# Stepwise replacements in a minibinder against a Panagrolaimus SXP/RAL-2 protein

The target was the SXP/RAL-2 family protein Ani s 5-like cation-binding domain-containing protein from Panagrolaimus.

Target sequence: MEMKLFVFFIFSTFVASKDLRLTKTIREEDFPFLLDVNEESKKEFTDVLFSWNITLTQKINLLDSWANKQSDGVKKDYEEWKSEVQGFINLMKTLHEKKTANYSAEAKLADQKFFEISQNDELTPQQKCEYFWNLYNFASEKVRNEAKLRSPSSYNCSEPPKFISKTFDIDHD

Starting minibinder: MDDDDDEELIFLAKILLELIEVAKNPEKPREILESKGINDKQLKIIRKFAIYYIIVFGIYYIPLI

Folding the sequences together gives this model.
């Protein structure tokens, strides 16, 4: 399997999360520190990471507790992973600010609300889904097009997307 | 991060944002990656960023964006 094809599947899954959930390919290999833990510990990690009904703050606390139960090597790799994630978050903030500099005032506000929702560590994924629905539904068509807001109409916030539920599934993608 | 060119990571993150904007059309992401000459190492980084974007930002419905 080509790396280019795999990256394409990730973006196909972005599109397919609207249409189909079957193409998502987030695997345990995407988290190298998981390869060194037993299956029960992997399940604990993934159940927390992909939980639909806890906040990011709660997830981080639970994942930190999980990591403290693991070997020193796993814990070290987990901490490095967290550092990489934080660097990515900071990069995305900067890029969104630059991307939107030339938006109309209304489109800037919509993108600002989008990022405020996405960065709110005190919301569950279900709550974020609901707030993204509200953002899309209350935006004009002009604002939706300029800010690149997507239609959430085919997505039910009551349950996680199927590609998430199949990402680390035991069915062995 | 300073072990690698920070400018390269910025470039790859911008590509991710561009791909997300056109993701509803599967041919557009492929076209962008080919036109930019993205190699296998760079694709791996973009995939990692996409996973972070989904998991951390709670954008589980990225096609909605």
């Amino acid at each position: 399997m080509e790396m280019k094809l795999f990256v394409f599947f990730i973006f196909s899954t972005f599109v397919a999360s609207k249409d189909l959930r079957l193409t998502k390919t987030i695997r345990e290999e995407d988290f190298p520190f998981l390869l060194d833990v037993n299956e029960e510990s992997k399940k604990e990690f993934t159940d927390v990471l992909f939980s639909w009904n806890i906040t990011l703050t709660q997830k981080i606390n639970l994942l930190d507790s999980w990591a403290n139960k693991q070997s020193d090597g796993v814990k070290k790799d987990y901490e490095e992973w967290k550092s990489e994630v934080q660097g990515f978050i900071n990069l995305m903030k900067t890029l969104h600010e630059k991307k939107t500099a030339n938006y109309s005032a209304e489109a800037k506000l919509a993108d600002q609300k989008f990022f405020e929702i996405s960065q709110n560590d005190e919301l569950t994924p279900q709550q974020k889904c609901e707030y993204f629905w509200n953002l899309y539904n209350f935006a004009s068509e002009k604002v939706r097009n300029e800010a690149k807001l997507r239609s959430p109409s085919s997505y039910n916030c009551s349950e996680p997307p199927k590609f998430i539920s199949k990402t680390f599934d035991i069915d062995h993608d | 991060m300073d072990d690698d060119d920070d400018e390269e990571l910025i470039f790859l993150a911008k590509i991710l944002l561009e791909l997300i904007e056109v993701a509803k059309n599967p041919e557009k992401p492929r076209e962008i990656l080919e036109s930019k000459g993205i190699n296998d190492k760079q694709l791996k980084i973009i995939r990692k960023f996409a996973i972070y974007y989904i998991i951390v930002f709670g954008i589980y419905y990225i096609p909605l964006i």

All structures and binding outcomes here were estimated computationally, and none was measured.

## Step 1: Leu16His

Leu16, in the binder's first helix, rested against target Phe88. The binder bearing Leu16His was predicted to stick far worse than the starting design, which remained the working design. The variant could not be placed reliably, but polar histidine was probably a poor substitute for leucine on this hydrophobic surface.

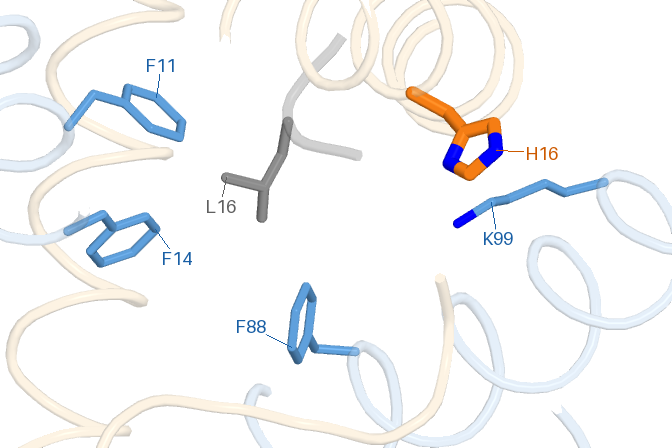
Leu16His overlaid on the earlier pose, with the old side chain gray, the new one orange, and target residues including Phe14 and Phe88 blue. Dashes in these pictures mark polar contacts in a single prediction; the text goes by what most predictions agree on, which may be fewer bonds.

## Step 2: Pro63Leu

Pro63, in the binder's C-terminal loop, had no consistent target partner. Against the working design, the Pro63Leu variant was predicted to bind far more weakly. No dependable binding mode emerged. Proline restricts the backbone, so it may have shaped the tail without needing to touch the target.

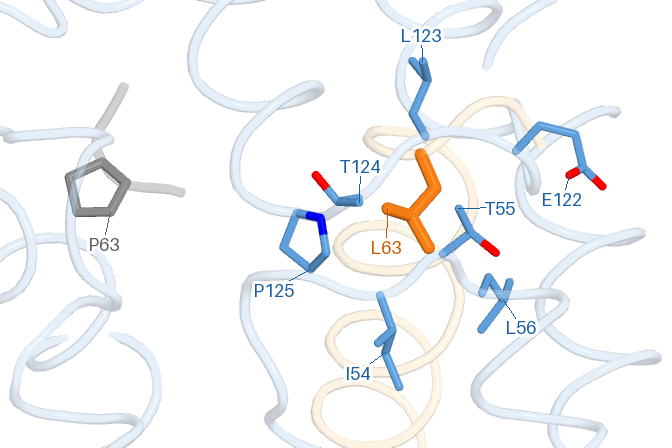
Pro63Leu overlaid on the earlier pose, near target Leu56, Leu123 and Pro125.

## Step 3: Ile20Tyr

Binder Ile20, in helix 1, made a backbone hydrogen bond with target Arg150. The binder bearing Ile20Tyr was modelled as engaging the target less tightly than the working design. Its placement was uncertain. A backbone bond does not require isoleucine, so the larger ring may instead have disturbed nearby packing.

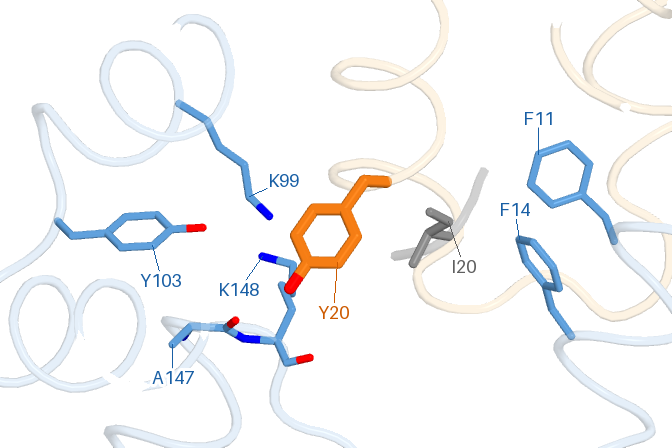
Ile20Tyr overlaid on the earlier pose, near target Phe14, Lys99 and Lys148.

## Step 4: Ile20Gln

The same isoleucine, with its backbone bond to target Arg150, was changed to glutamine. In the Ile20Gln variant, predicted recognition of the target was far poorer. There was no trustworthy structure to inspect, though a flexible amide plausibly could not supply isoleucine's nonpolar packing.

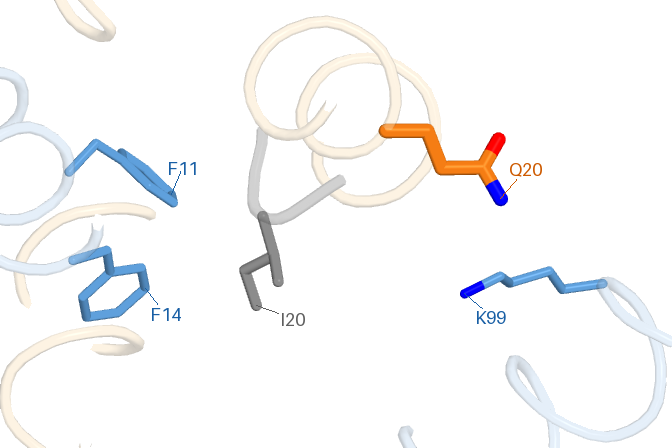
Ile20Gln overlaid on the earlier pose, near target Phe11, Phe14 and Lys99.

## Step 5: Pro63Ile

Branched isoleucine replaced the binder's tail proline, which lacked a regular target contact. With Pro63Ile, affinity was expected to fall sharply. The complex was poorly defined. As with leucine, hydrophobic bulk apparently could not stand in for proline's ring.

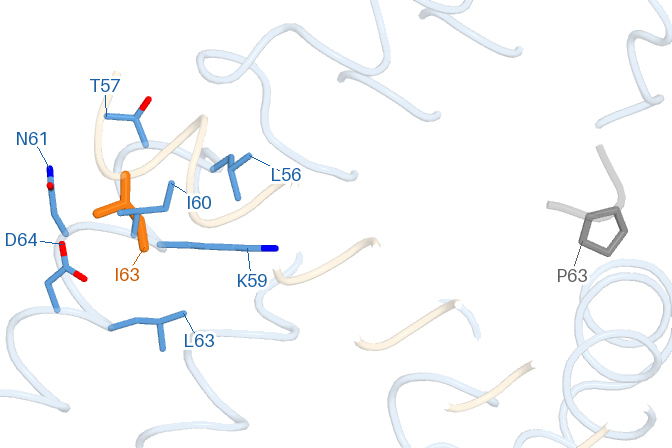
Pro63Ile overlaid on the earlier pose, near target Leu56, Lys59 and Ile60.

## Step 6: Ile20Asn

Asparagine took the place of binder Ile20, the backbone partner of target Arg150. Upon Ile20Asn, the complex was predicted to form far less readily. No reliable contacts could be read. Both amides fared worse than tyrosine, suggesting that hydrophobic character mattered here as well as shape.

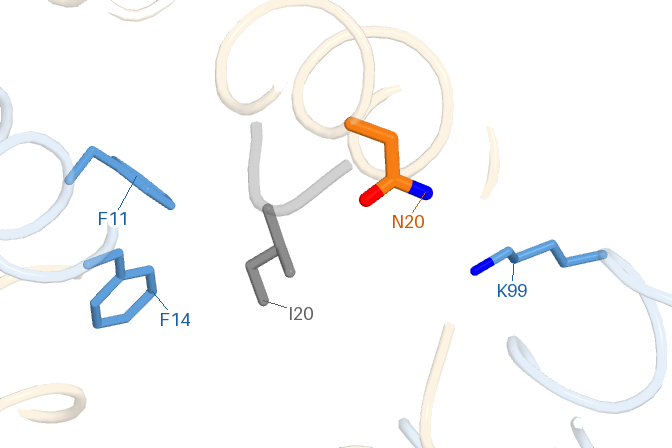
Ile20Asn overlaid on the earlier pose, near target Phe11, Phe14 and Lys99.

## Step 7: Phe49Arg

Phe49, in the binder's third helix, lay against target Phe88. The binder bearing Phe49Arg was predicted to stick far worse than the working design. Its position was unresolved, but the likely cost was exchanging an aromatic contact for a charge that is hard to bury.

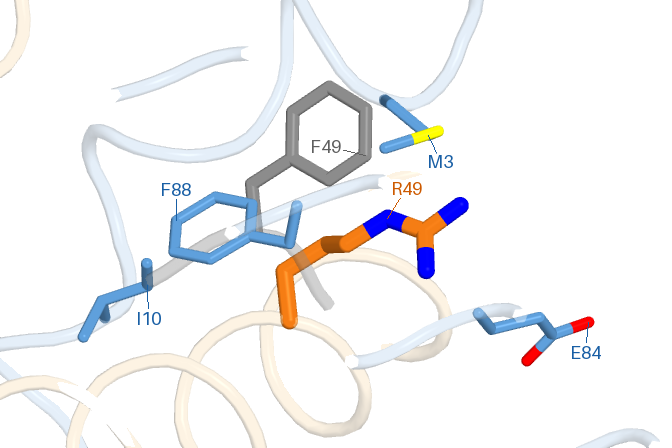
Phe49Arg with target Met3, Ile10, Glu84 and Phe88.

## Step 8: Val22Trp

Binder Val22, late in helix 1, made no lasting contact with the target. The Val22Trp variant and the working design were predicted to bind about equally, and valine stayed. The pose shifted, yet tryptophan also found no partner, so its extra surface seemingly went unused.

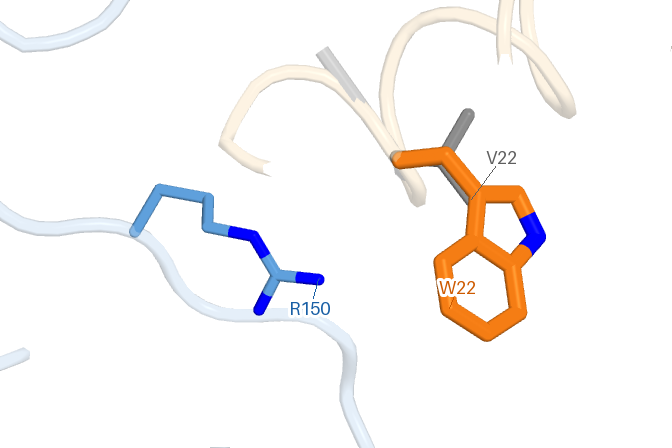
Val22Trp with target Arg150.

## Step 9: Pro63Gly

Glycine was tried at binder Pro63, which had no fixed partner on the target. The binder bearing Pro63Gly was modelled as engaging far less tightly, with no well-defined pose. Small and bulky replacements had now fared alike, supporting the inference that proline's backbone constraint mattered.

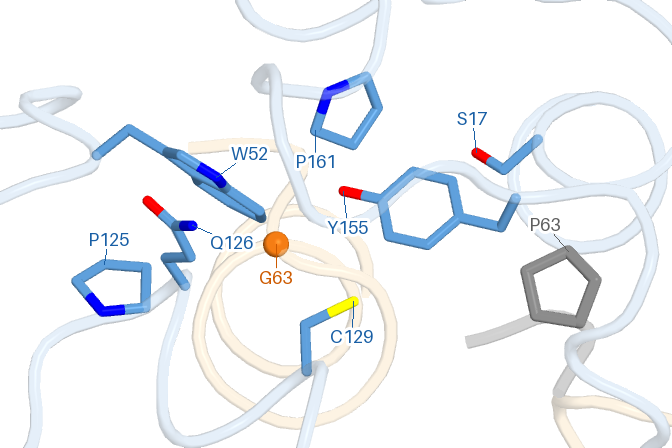
Pro63Gly overlaid on the earlier pose, near target Trp52, Pro125 and Tyr155.

## Step 10: Glu21Lys

Binder Glu21, in helix 1, formed a salt bridge with target Lys99, touched Lys148 and made a backbone hydrogen bond with Arg150. In the Glu21Lys variant, predicted recognition was poorer, so the starting design stayed in place. The new geometry was uncertain, but reversing the charge among these basic residues probably turned attraction into repulsion.

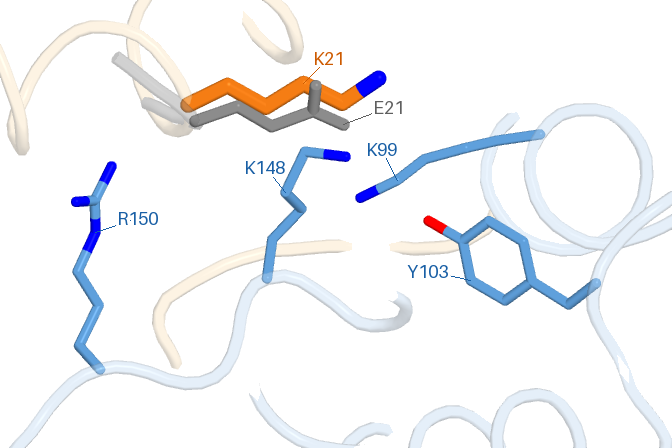
Glu21Lys overlaid on the earlier pose, near target Lys99, Lys148 and Arg150.

## Step 11: Phe57Val

Binder Phe57, in helix 3, sat among target Phe88, Met92, Phe115, Ser118 and Gln119, with a backbone hydrogen bond to Lys128. With Phe57Val, affinity was expected to increase, and this variant became the working design.

The binder adopted a different pose, in which Val57 only grazed target Met92. Local contacts therefore did not explain the gain. Removing the large ring may have allowed a better fit overall, even though that ring had looked well packed.

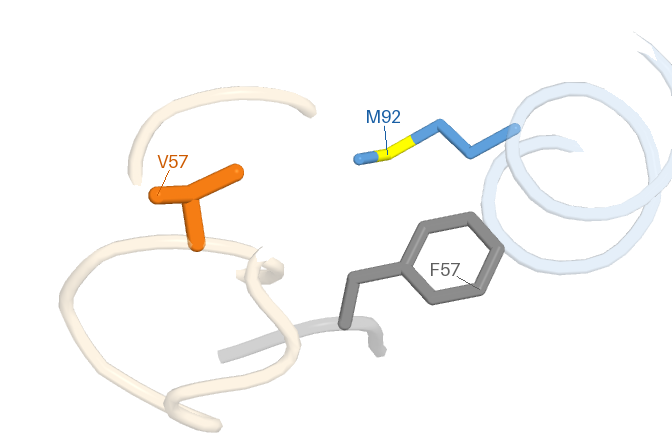
Phe57Val near target Met92, with the old binder overlaid on the new pose.

## Step 12: Leu16Val

In the new pose, binder Leu16 leaned on target Phe14. Upon Leu16Val, the complex was predicted to form about as readily, and leucine was retained. The binder shifted and valine met target Ile10. One hydrophobic contact apparently substituted for another.

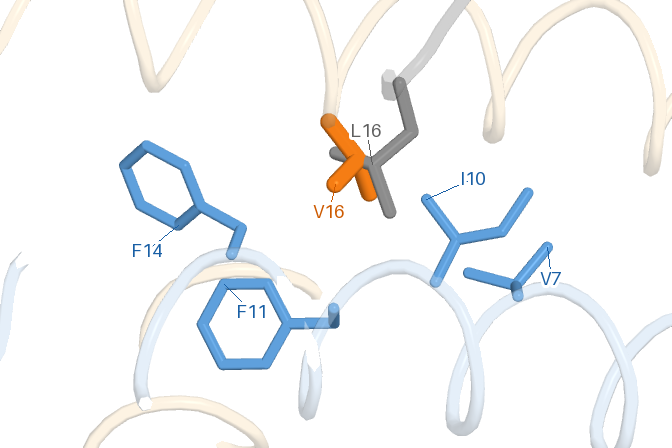
Leu16Val near target Ile10 and Phe14, with the old binder overlaid on the new pose.

## Step 13: Ala50Ser

Binder Ala50, in helix 3, had no persistent target contact. The binder bearing Ala50Ser was predicted to stick about as well as the working design and was not adopted. In a shifted pose, Ser50 and binder Ile54 touched target Thr23, binder Arg47 hydrogen-bonded to the backbone of target Leu22, and binder Leu64 reached target His96. These additions brought no clear benefit.

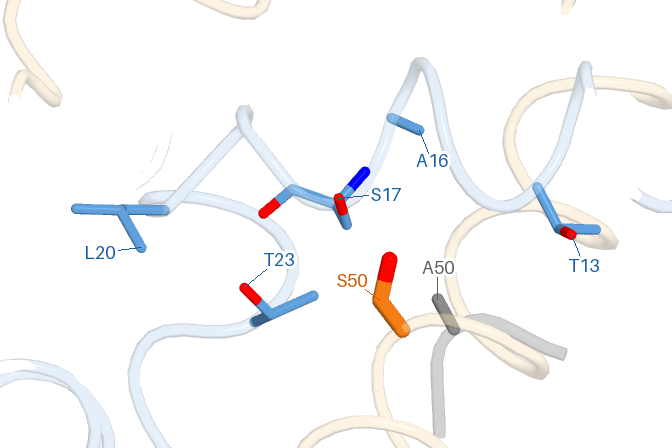
Ala50Ser with target Thr13, Leu20 and Thr23.

## Step 14: Leu17Lys

Binder Leu17, in helix 1, only brushed target Leu95. Set against the working design, the Leu17Lys variant was predicted to bind much the same, and leucine stayed. Lysine found no regular partner. As the pose moved, binder Ile54 gained target Thr23 while binder Leu16 lost target Phe14. Position 17 was probably too peripheral in this pose for a charge to matter.

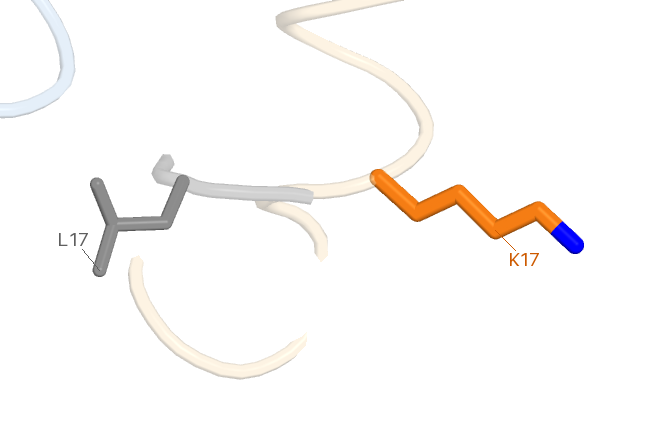
Leu17Lys, with the old binder overlaid on the new pose.

## Step 15: Leu17Tyr

Tyrosine was next tried at binder Leu17, with its glancing contact to target Leu95. The binder bearing Leu17Tyr was modelled as engaging about as tightly as the working design and was not kept. The ring made no sustained contact, although a shift brought binder Tyr53 onto target Ala16. Again, position 17 seemed to contribute little in this arrangement.

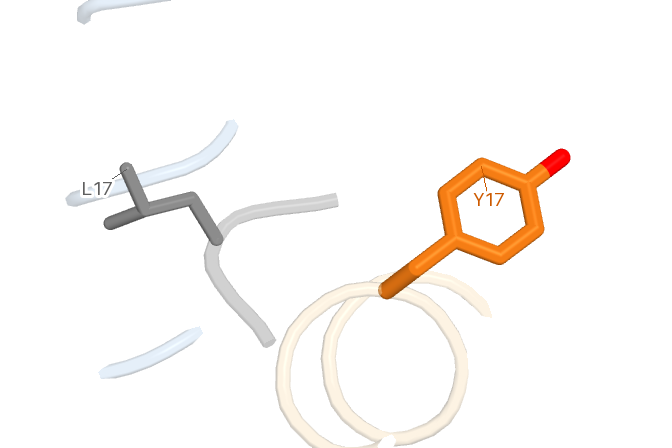
Leu17Tyr, with the old binder overlaid on the new pose.

## Step 16: Lys14Glu

Binder Lys14, in helix 1, had no stable target contact in the working design. In the Lys14Glu variant, predicted recognition was far better, and the replacement was carried forward alongside Phe57Val.

Glu14 lay against target Leu95 and formed a salt bridge with target Lys98. The pose shifted, bringing binder Leu17, Phe49 and Ile65 onto target Met92, Leu91 and Phe114, respectively. Binder Arg47 lost its salt bridge to target Asp30, and binder Val56 and Leu64 left target Phe88 and Lys93. Offering Lys98 an opposite charge probably drew helix 1 in and helped seat the neighboring hydrophobic residues.

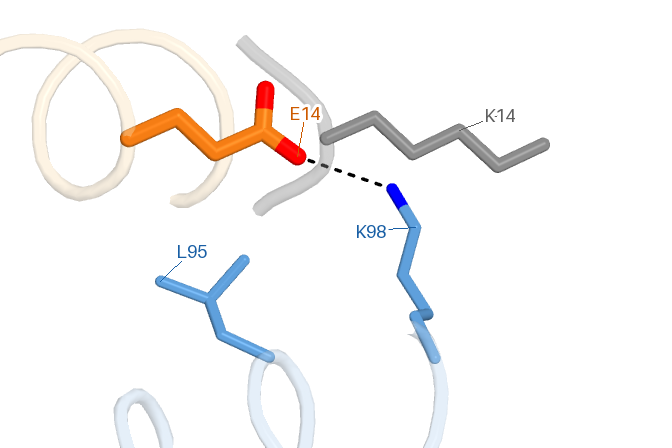
Lys14Glu near target Leu95 and Lys98, with the old binder overlaid on the new pose.

## Step 17: Ala50Leu

Binder Ala50 now touched target Phe14. With Ala50Leu, affinity was expected to stay roughly level, and alanine remained. Leucine made no consistent contact, and binder Leu16 also lost target Phe14. The larger side chain seemed to be tolerated without adding useful packing.

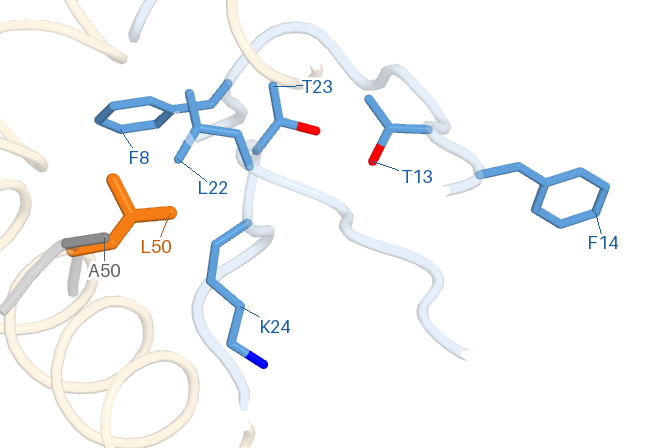
Ala50Leu with target Thr13, Phe14 and Leu22.

## Step 18: Arg30Tyr

Arg30, in the binder's second helix, had no regular partner on the target. Upon Arg30Tyr, the complex was predicted to form more readily, and the replacement joined the working design.

Tyr30 settled against Met3, Lys4 and Val7 of the target's N-terminal helix. Binder Leu19, Lys24 and Pro29 gained target Phe6, Val15 and Val7, respectively, while binder Leu16 lost target Phe14. A neutral aromatic ring probably suited this largely hydrophobic helix better than arginine, whose charge may also have been unwelcome near target Lys4.

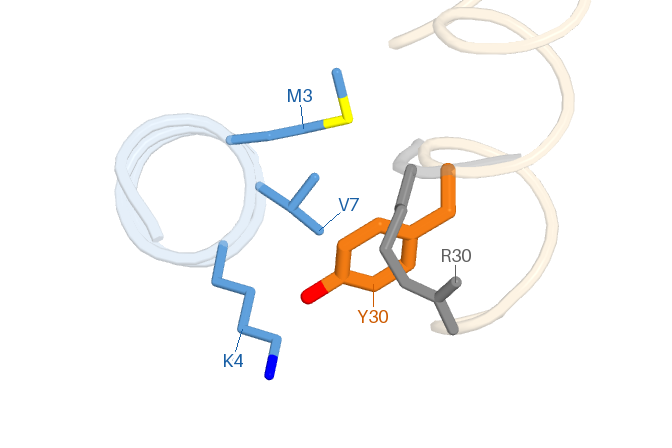
Arg30Tyr with target Met3, Lys4 and Val7.

## Step 19: Tyr52Leu

Binder Tyr52, in helix 3, hydrogen-bonded to target Glu84 and lay across Glu84, Val85 and Phe88. The binder bearing Tyr52Leu was predicted to stick about as well as the working design, so tyrosine stayed.

Leucine retained the Val85 and Phe88 contacts. Binder Lys48 formed a salt bridge with target Glu84, perhaps offsetting the missing hydrogen bond. Binder Ile55 and Tyr61 gained target Val85 and Pro161, while binder Leu16 and Ile51 lost target Phe88 and Thr25.

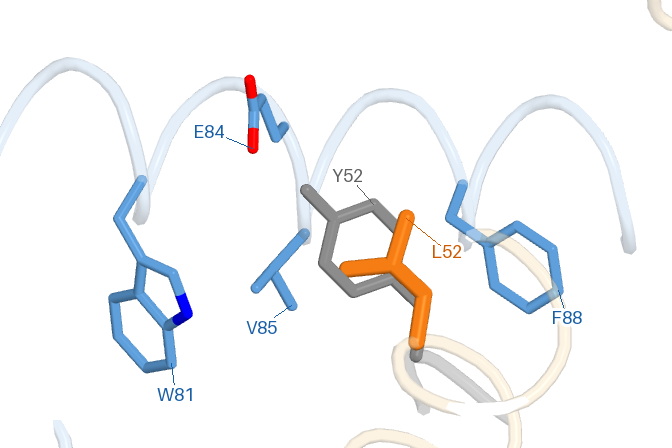
Tyr52Leu with target Trp81, Glu84, Val85 and Phe88.

## The resulting design and what the target favors

The best design was Lys14Glu/Arg30Tyr/Phe57Val, which had a confidently modelled interface and was predicted to bind far better than the start.

Final sequence: MDDDDDEELIFLAEILLELIEVAKNPEKPYEILESKGINDKQLKIIRKFAIYYIIVVGIYYIPLI

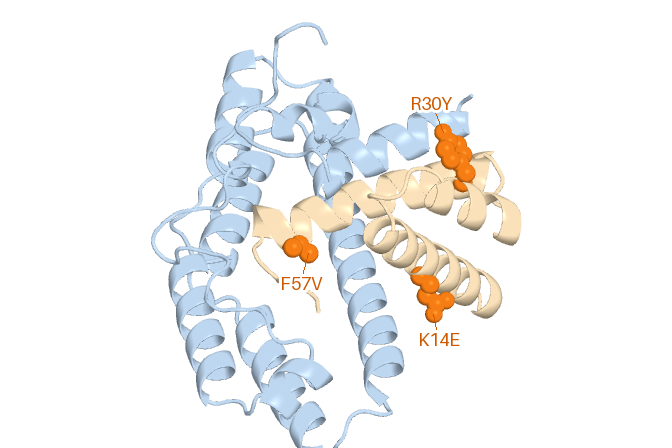
The whole final complex, with the target pale blue, the binder pale orange, and the Lys14Glu/Arg30Tyr/Phe57Val side chains as orange spheres.

The predictions favored a broad hydrophobic interface. Binder Leu9, Ile10, Leu16, Leu17, Phe49, Tyr52 and Tyr53 covered the target helix bearing Phe88, Leu91, Met92 and Leu95. Binder Leu19, Ile20, Tyr30, Leu33, Leu43 and Ile54 helped hold the target's N-terminal helix. Farther along, binder Ile59 and Tyr60 met target Phe50 and Leu56, and the tail's Pro63 now touched target Ser118 and Phe132. Salt bridges joined binder Glu14 and Arg47 to target Lys98 and Asp30.

The preferred binder side chains were an acid at 14, a neutral aromatic at 30 and a compact valine rather than phenylalanine at 57. Positions 17, 22, 50 and 52 tolerated the replacements tried, as did 16 with valine, without predicted gain.

The predictions argued against histidine at 16, amides or tyrosine at 20, positive charge at 21 or 49, and loss of proline at 63. Those were tested only on the starting design, but they favored keeping 16 and 20 aliphatic, 21 acidic, 49 aromatic and the tail constrained by proline.